How can a small protein hold a surface where charged and oily groups lie side by side? This site on CheD, a probable chemoreceptor glutamine deamidase from Pseudomonadota, mixes basic, acidic and hydrophobic side chains across strands, loops and helices. Any polar group that a binder covers gives up water and needs a suitable partner in return.

The target sequence: MNRHRPHSHRSKPASTQDQPDSVRRYRDPRFDAIAVKVFPGEHYVTSNPDEMLVTILGSCVAACIRDPLAKVGGMNHFMLPEAGGSGWDTASDSMRYGNVAMERLINDILVRGGMRQRLEIKVFGGGNVMKSTANIGHRNADFVEEYLAAESLPIAARHLRGHLPRRVHYFPITGRVMLLELARTEQEAVVRLERDYKSKIQVEPVAGSAELF

The starting design, a 74-residue minibinder: MKKIIPGEIYGLLTEEELSKFPKNFRDVYNIAKGELLPKVEIKSVTALSNTSLKVITEDGDQLKYSINDKYEEI

Structure prediction before any mutation:
């Protein structure tokens, strides 16, 4: 009783938000795809060629990562918390949050059969959309570039910094990205959502591994 | 089939109400509804054309959606 294949070619993604519902998923006729939204502070990994991952970025960054041979990939969405806030005493503490965000995505891909030397990586966001002198977006973009350089993971494409929000559509199986820069009139909505996310991560402790497999 | 009148304002449309609109408008409406981030509530929708609309959120923010937006492929 040798061969038993209880699963079809469609496998369930395994991420912290792998239970889809109507708020997270919708059919997008523009791309003939099932859109899966990636919310701030989350990541999502899939092997389903019908799925397209979608996020909106102001000052936050997204890494889009796949293994083209294993046909598995995913996206995250994060920003660095401010140093000196509750739970984040130093710049090193803030960078640890970013390390965890990157490592959770990469490790989830590796567990599903991805291999580090095959990863194709594209990075987006880090815009100067906040009305402040801190330029938090550039700091987030610097982090993701420095993390990937330090890990010897090459960046295949990037669209970083600037002054406008971005809507990003990523096809993890093919590696295709469709990007739209949003108008200035849409900037306030994105800033409001990012401020809510920022407030939550300023007070939450970091949990989990800080190393790649 | 309902004619699109630019500038006309709707509240949140039911599926029955939406079914009376042309396909392109139904598509852009469903895109707008599906792409909203969590906790963003629609106050009204303004038709801009057969293929585009503007959403005003309960917070007063404005978001534009169009089937014909030009995406950069990367």
């Amino acid at each position: 009783m040798n061969r038993h294949r209880p699963h079809s070619h469609r496998s369930k993604p395994a991420s912290t938000q792998d239970q889809p519902d109507s708020v997270r998923r919708y059919r997008d006729p523009r791309f003939d795809a099932i859109a899966v939204k990636v919310f701030p502070g989350e990541h999502y990994v899939t092997s389903n060629p019908d799925e397209m991952l979608v996020t909106i970025l102001g000052s936050c960054v997204a890494a889009c990562i796949r293994d083209p041979l294993a046909k598995v990939g995913g996206m995250n969405h994060f920003m660095l918390p401010e140093a000196g806030g509750s739970g984040w005493d130093t710049a090193s503490d803030s960078m640890r949050y970013g390390n965890v965000a990157m490592e959770r995505l990469i490790n989830d891909i590796l567990v599903r059969g991805g291999m580090r030397q095959r990863l194709e990586i594209k990075v987006f966001g880090g815009g100067n959309v906040m009305k402040s002198t801190a330029n938090i977006g550039h700091r987030n973009a610097d982090f993701v570039e420095e993390y990937l350089a330090a890990e010897s993971l090459p960046i295949a494409a990037r669209h970083l910094r600037g002054h406008l929000p971005r809507r990003v559509h990523y096809f993890p199986i093919t590696g295709r990205v469709m990007l739209l820069e949003l108008a200035r009139t849409e900037q306030e909505a994105v800033v409001r959502l990012e401020r809510d996310y920022k407030s939550k991560i300023q007070v939450e402790p970091v949990a989990g591994s800080a190393e790649l497999f | 089939m309902k004619k699109i009148i630019p500038g006309e304002i709707y509240g949140l449309l039911t599926e029955e109400e939406l079914s009376k609109f042309p396909k392109n408008f139904r598509d852009v409406y469903n895109i707008a509804k599906g792409e909203l981030l969590p906790k963003v509530e629609i106050k009204s929708v303004t038709a801009l054309s057969n293929t585009s609309l503007k959403v005003i959120t309960e917070d007063g923010d404005q978001l534009k959606y169009s089937i014909n937006d030009k995406y950069e492929e990367i």

All structures and binding outcomes here come from computation, not measurement. Each step changes the current lead, meaning the best design so far, and is compared with it.

## Step 1: E35→N

Would E35→N, in the binder's second helix, strengthen its grip on the target?

Prediction: No, it weakens the grip. In the starting design, the glutamate forms salt bridges with target R30 and R167 and hydrogen bonds with Y26 and H169. Asparagine keeps the bond to Y26 and rests against R167, but loses the salt bridges and the bond to H169. A shorter, neutral side chain probably suits this basic patch less well, even though it avoids the like charge of target D28.

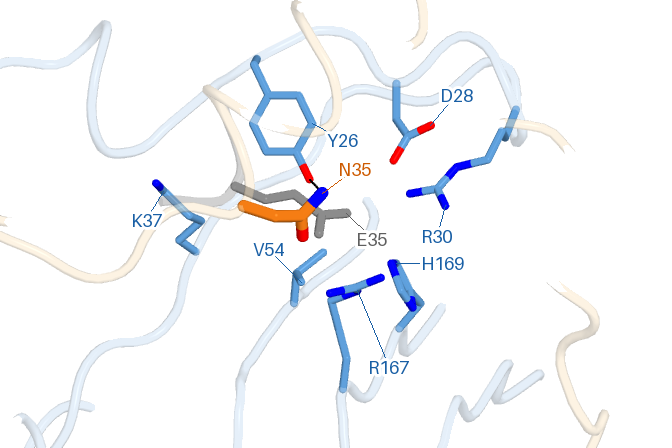
E35→N near target Y26, R30, R167 and H169, with the old side chain in gray, the new one in orange and target residues in blue. The close-ups each come from a single predicted structure, whose polar contacts are dashed; a bond that most other predictions lack is treated as absent in the text.

## Step 2: L63→A

Could L63→A, in the fourth strand, cost the binder some of its grip?

Prediction: No, the grip tightens. Leucine lies against target E186 and A189, whereas alanine only grazes E186, so the local contacts do not explain the gain. Shifts elsewhere may contribute: binder E35 and L37 gain backbone hydrogen bonds to target K37, and E35 moves away from target Y26 and the repelling D28 to meet I56. This variant becomes the current lead.

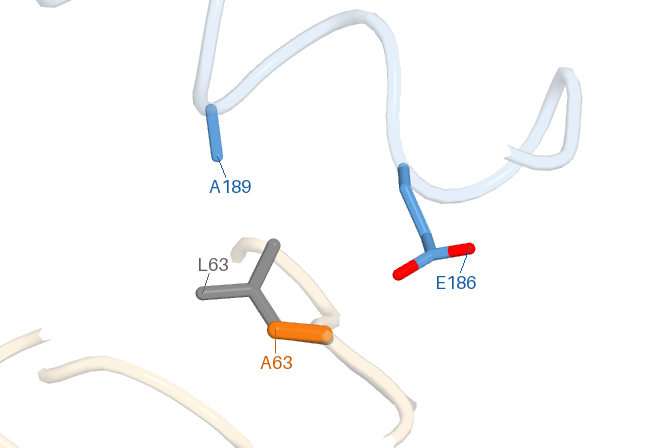
L63→A beside target E186 and A189.

## Step 3: L37→A and E72→P

Does combining L37→A, in the loop after the second helix, with E72→P, in the fifth strand, do anything to binding at all?

Prediction: Yes, it weakens it greatly. Binder position 37 loses its backbone hydrogen bond to target K37 and has no lasting contact left. Proline at 72 preserves the backbone pairing with target L179 but gives up the glutamate's hydrogen bond to H159. Either loss could matter, and this step cannot separate them.

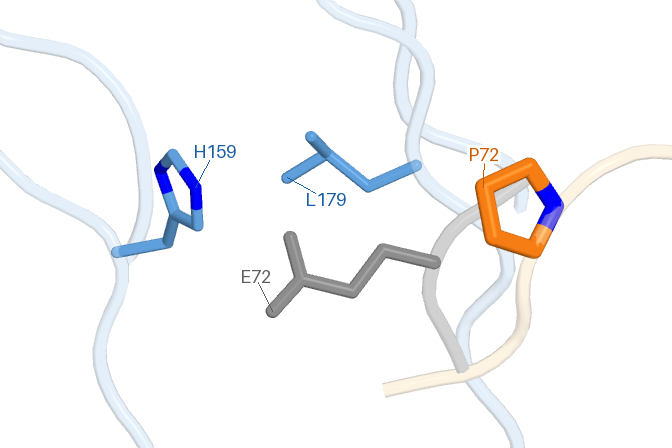
E72→P beside target H159 and L179.

## Step 4: E35→G

Would E35→G give the second helix a stronger hold on the target?

Prediction: No, the hold becomes far weaker. In the current lead, E35 leans on target I56, forms a salt bridge with R167 and makes a backbone hydrogen bond to K37. Glycine merely brushes I56 and R167. Losing both charge and bulk is the likely cause, and glycine's flexibility may also unsettle the helix.

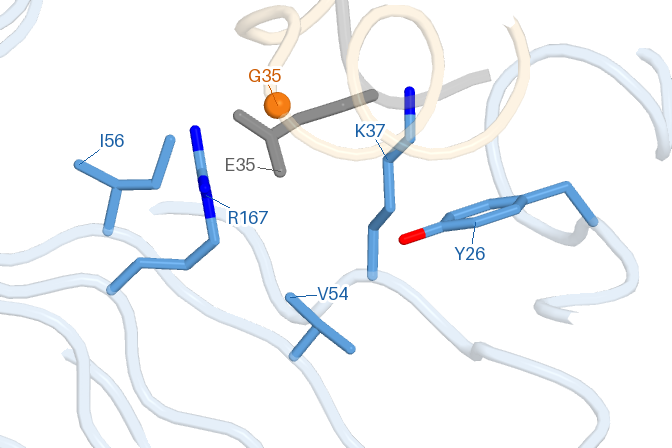
E35→G among target Y26, K37, I56 and R167.

## Step 5: I31→K and K70→L

Could I31→K in the second helix, together with K70→L in the loop before the fifth strand, loosen the binder's grip?

Prediction: Yes, the grip loosens sharply. Beforehand, I31 nestles against target D28, P29 and R30, while K70 hardly reaches target L180. The variant cannot be placed reliably on the target, so its contacts are unknown. Putting a charge in place of a well-seated hydrophobic group is a plausible cause, but K70→L may share the blame.

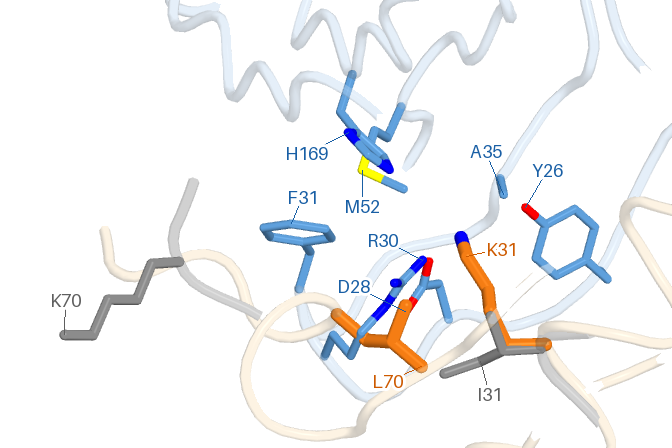
I31→K and K70→L laid onto the earlier design's pose, with target Y26, D28, R30 and F31.

## Step 6: N30→F

Does N30→F, also in the second helix, affect binding at all?

Prediction: Yes, it makes binding much weaker. Asparagine and phenylalanine both only skim target Y26, so the ring adds no real contact. Elsewhere, binder P38 gains contact with target F39, but E35, D59 and D61 lose their close fit against target I56, R192 and E188, respectively. The bulky ring may alter how the binder sits, although its own contacts offer no explanation.

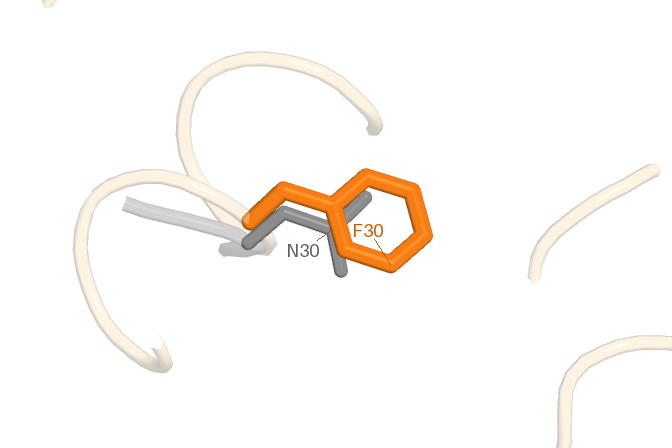
N30→F, with no target residue close enough to be drawn.

## Step 7: L37→E and Q62→M

Would L37→E in the loop, paired with Q62→M in the fourth strand, strengthen how the binder grips the target?

Prediction: Yes, it strengthens binding. Methionine settles against target T185 and E186, which glutamine scarcely reaches. Glutamate at 37 keeps the backbone hydrogen bond to target K37, and its charge may suit that lysine's surroundings, though no salt bridge appears. Better packing, better charge matching or both could be responsible. Both changes pass into the current lead.

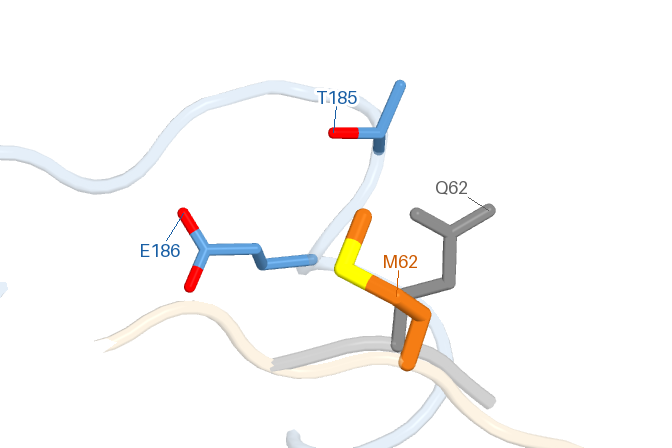
Q62→M beside target T185 and E186.

## Step 8: I31→T

Could I31→T cost the second helix some of its hold?

Prediction: Yes, the hold loosens. Isoleucine spans target D28, P29 and R30, while threonine keeps only the contact with R30. Both side chains branch next to the backbone, but threonine is smaller and more polar. This suggests that covering this stretch of the target takes hydrophobic bulk.

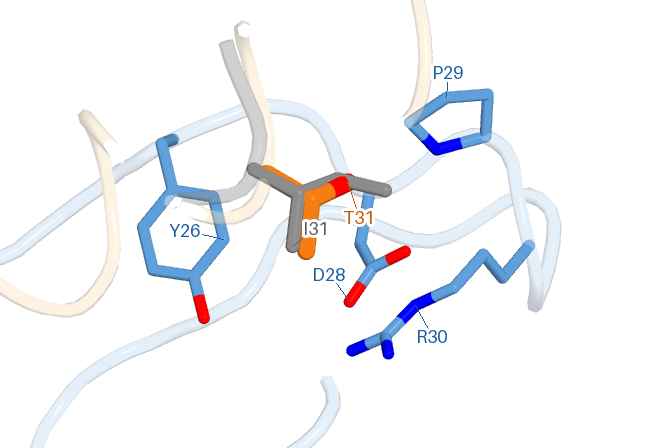
I31→T near target Y26, D28, P29 and R30.

## Step 9: E73→P

Does E73→P, in the fifth strand, make any difference to binding?

Prediction: Yes, it weakens it. Glutamate lies across target R176 and M178 and forms a salt bridge with the arginine. Proline touches only M178. The lost interaction with R176 probably matters, and proline may also fit poorly between binder residues 72 and 74, whose backbones pair with the target's strand.

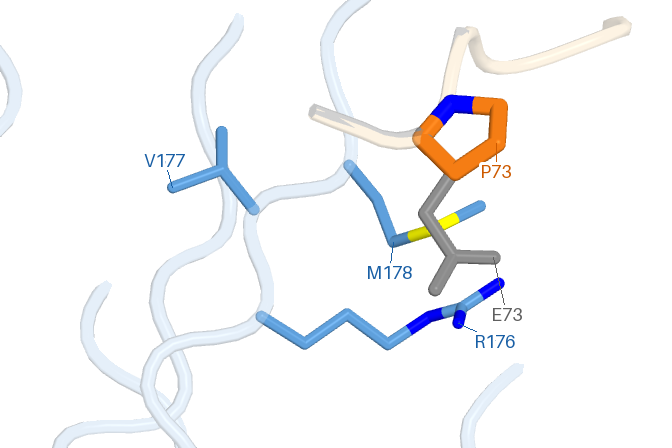
E73→P beside target R176, V177 and M178.

## Step 10: E35→Q and M62→S

Would E35→Q in the second helix, along with M62→S in the fourth strand, tighten the grip?

Prediction: No, it weakens the grip severely. The current lead uses E35 for a salt bridge with target R167, and M62 to cover target T185 and E186. No trustworthy arrangement of the complex emerges for the variant. Glutamine has the glutamate's length without its charge, and serine lacks the methionine's reach, so either change could contribute.

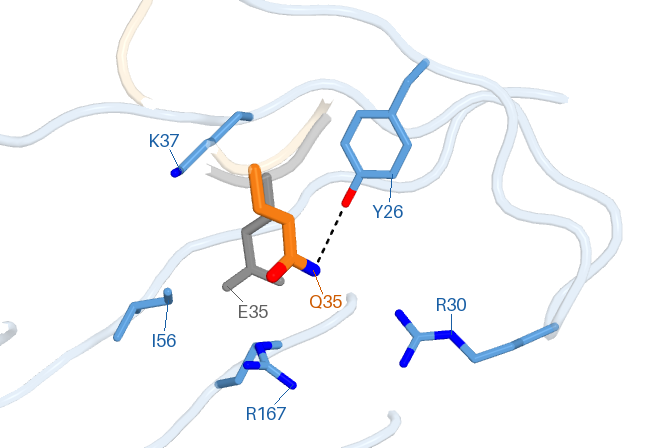
E35→Q among target Y26, R30, K37, I56 and R167.

## Step 11: A63→L

Could A63→L, which returns leucine to the fourth strand, cost the binder some grip?

Prediction: No, the grip tightens. Alanine makes only glancing contact with target E186, while leucine fits against both E186 and A189 on the target's helix. Step 2 favors the opposite choice, so size alone cannot be the explanation. The binder now carries E37 and M62, and the value of leucine appears to depend on that background, perhaps through the neighboring methionine. L63 joins the current lead.

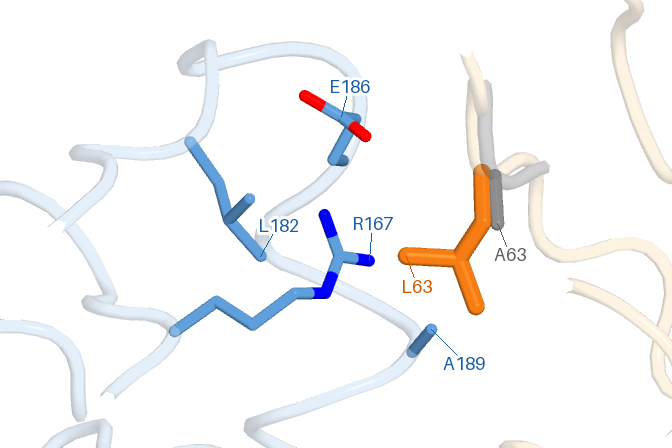
A63→L near target R167, L182, E186 and A189.

## Step 12: I74→H

Does I74→H, at the binder's C-terminus in the fifth strand, do anything to binding?

Prediction: Not really, it is about neutral. Histidine loses the isoleucine's contact with target L179 but still sits against F124, H159 and V177. The backbone hydrogen bonds to target K122 and V177 also survive, which may explain why a more polar side chain is tolerated. The current lead keeps isoleucine.

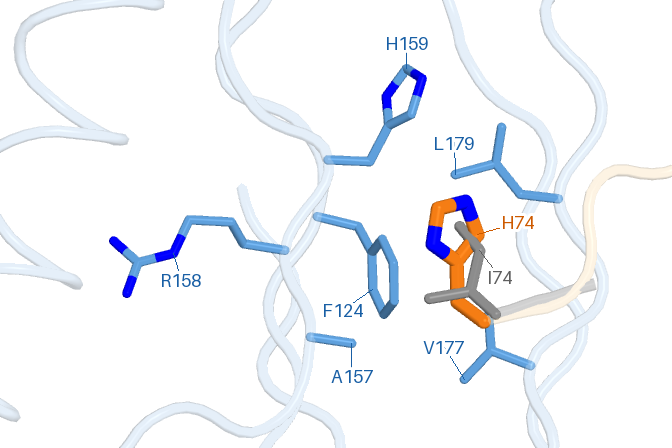
I74→H among target F124, H159, V177 and L179.

## Step 13: E35→R

Would E35→R, in the second helix, strengthen binding?

Prediction: No, binding becomes far weaker. The glutamate rests among target Y26, I56 and R167 and pairs its charge with that arginine. The variant has no dependable modelled position, so the reason must be inferred. A larger, positive side chain would remove the salt bridge and could repel R167, consistent with the poorer predictions for asparagine and glycine, which also lack the negative charge.

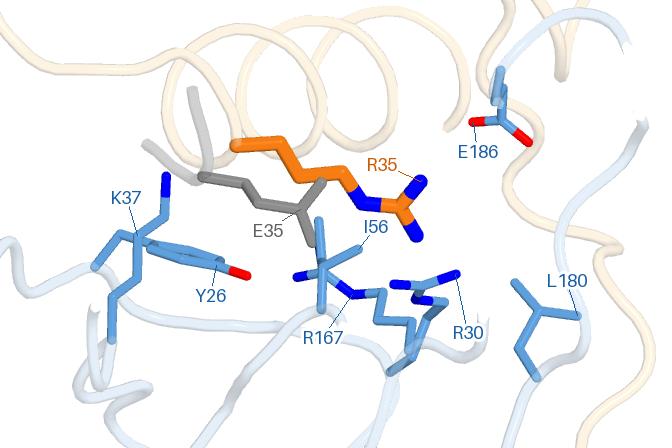
E35→R among target Y26, R30, K37, I56 and R167.

## Step 14: E37→K and M62→K

Could E37→K in the loop and M62→K in the fourth strand together cost the binder some of its hold?

Prediction: Yes, the hold loosens a great deal. The lysine at binder position 37 keeps the backbone hydrogen bond to target K37 and adds contact with V23, but it brings positive charge near the target's own lysine. At 62, lysine retains little of the methionine's contact with target T185 and E186. Binder D59 also loses its salt bridge with target R192, and Y65 parts from target R167. Charge mismatch and poorer packing are both plausible, and neither change is tested alone.

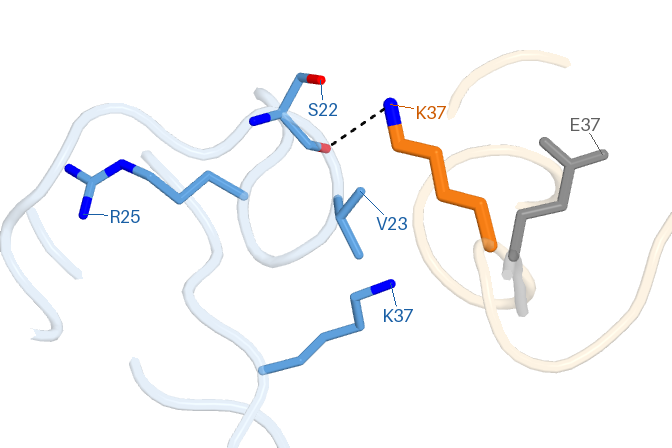
Binder change E37→K near target S22, V23, R25 and K37.

## Step 15: D61→R

Does D61→R, in the fourth strand, alter binding at all?

Prediction: Yes, it weakens it. Both side chains lie against target E188 and A189. Aspartate forms a salt bridge with target R192, whereas arginine forms one with E188 and puts its positive charge close to R192. The new pairing apparently fails to make up for turning that attraction into repulsion.

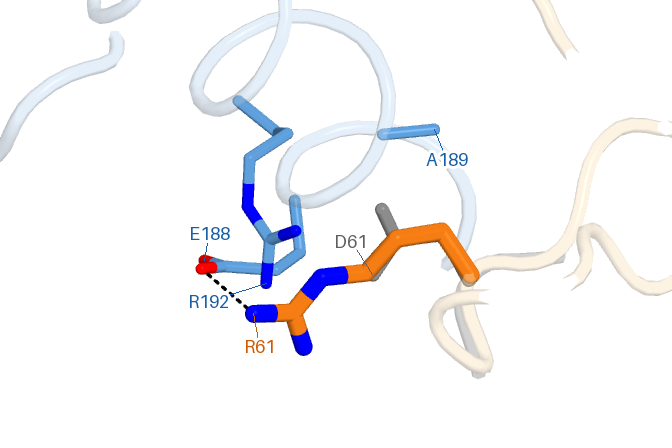
D61→R beside target E188, A189 and R192.

## Step 16: L63→Y and E73→Q

Would L63→Y in the fourth strand, combined with E73→Q in the fifth, improve the grip?

Prediction: No, it weakens the grip. Tyrosine keeps the leucine's contact with target A189 but not with E186. Glutamine still lies across target R176 and M178, without the salt bridge. Along the target's helix, binder D59 loses its salt bridge with R192, D61 leaves E188 and M62 leaves E186. The larger ring may displace this part of the binder, but its effect cannot be separated from the lost charge at 73.

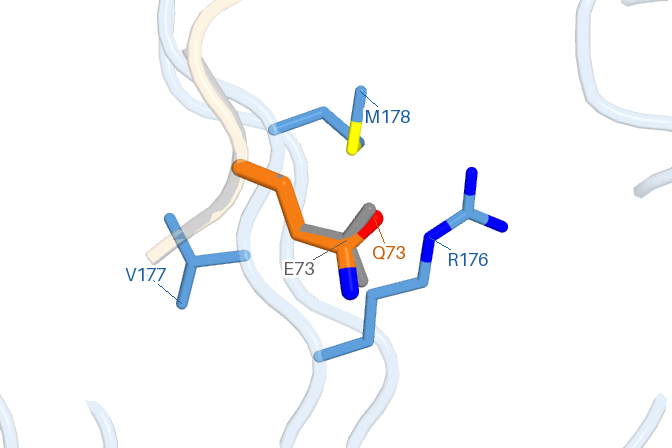
E73→Q beside target R176, V177 and M178.

## The best design

The lead from step 11 ranks highest overall: MKKIIPGEIYGLLTEEELSKFPKNFRDVYNIAKGELEPKVEIKSVTALSNTSLKVITEDGDMLKYSINDKYEEI

It differs from the start only by L37→E and Q62→M, since position 63 returns to leucine. Its predicted binding is far better than that of the start, and its interface is modelled with confidence.

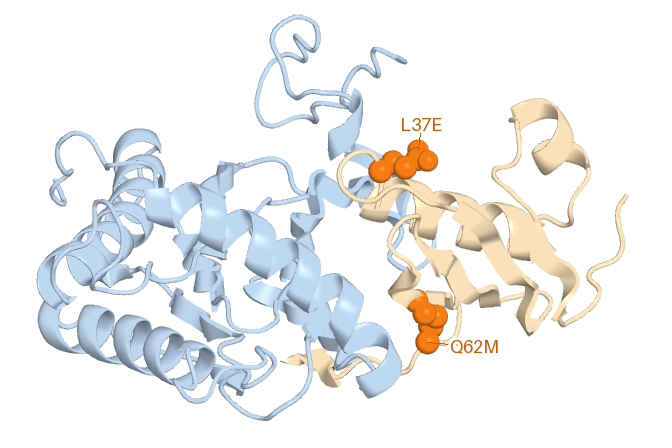
The whole final complex, with the target in pale blue, the binder in pale orange and the side chains changed by L37→E and Q62→M as orange spheres.

## What this target wants

The predictions favor acidic side chains facing the target's arginines: binder E35 at R167, D59 and D61 at R192, and E73 at R176. The evidence is strongest at position 35, where every replacement tried fares worse.

They also favor hydrophobic side chains of moderate size, with binder I31 over target D28, P29 and R30, and M62 and L63 along the target's helix at T185, E186 and A189. The support for M62 is shared with E37, and leucine outranks alanine at 63 only when that pair is present.

Backbone hydrogen bonds complete the modelled interface, linking binder residues 34, 35 and 37 to target K37, and residues 72 and 74 to target L179 and V177. Position 74 accepts either isoleucine or histidine. Binder Y71 fits among target F31, H169, M178 and L180, although no step tests it.

The predictions argue against removing or reversing the negative charges at 35 and 61, shrinking I31 to a polar residue, and placing phenylalanine at 30 or proline at 73. They also favor retesting a position once other parts of the binder change.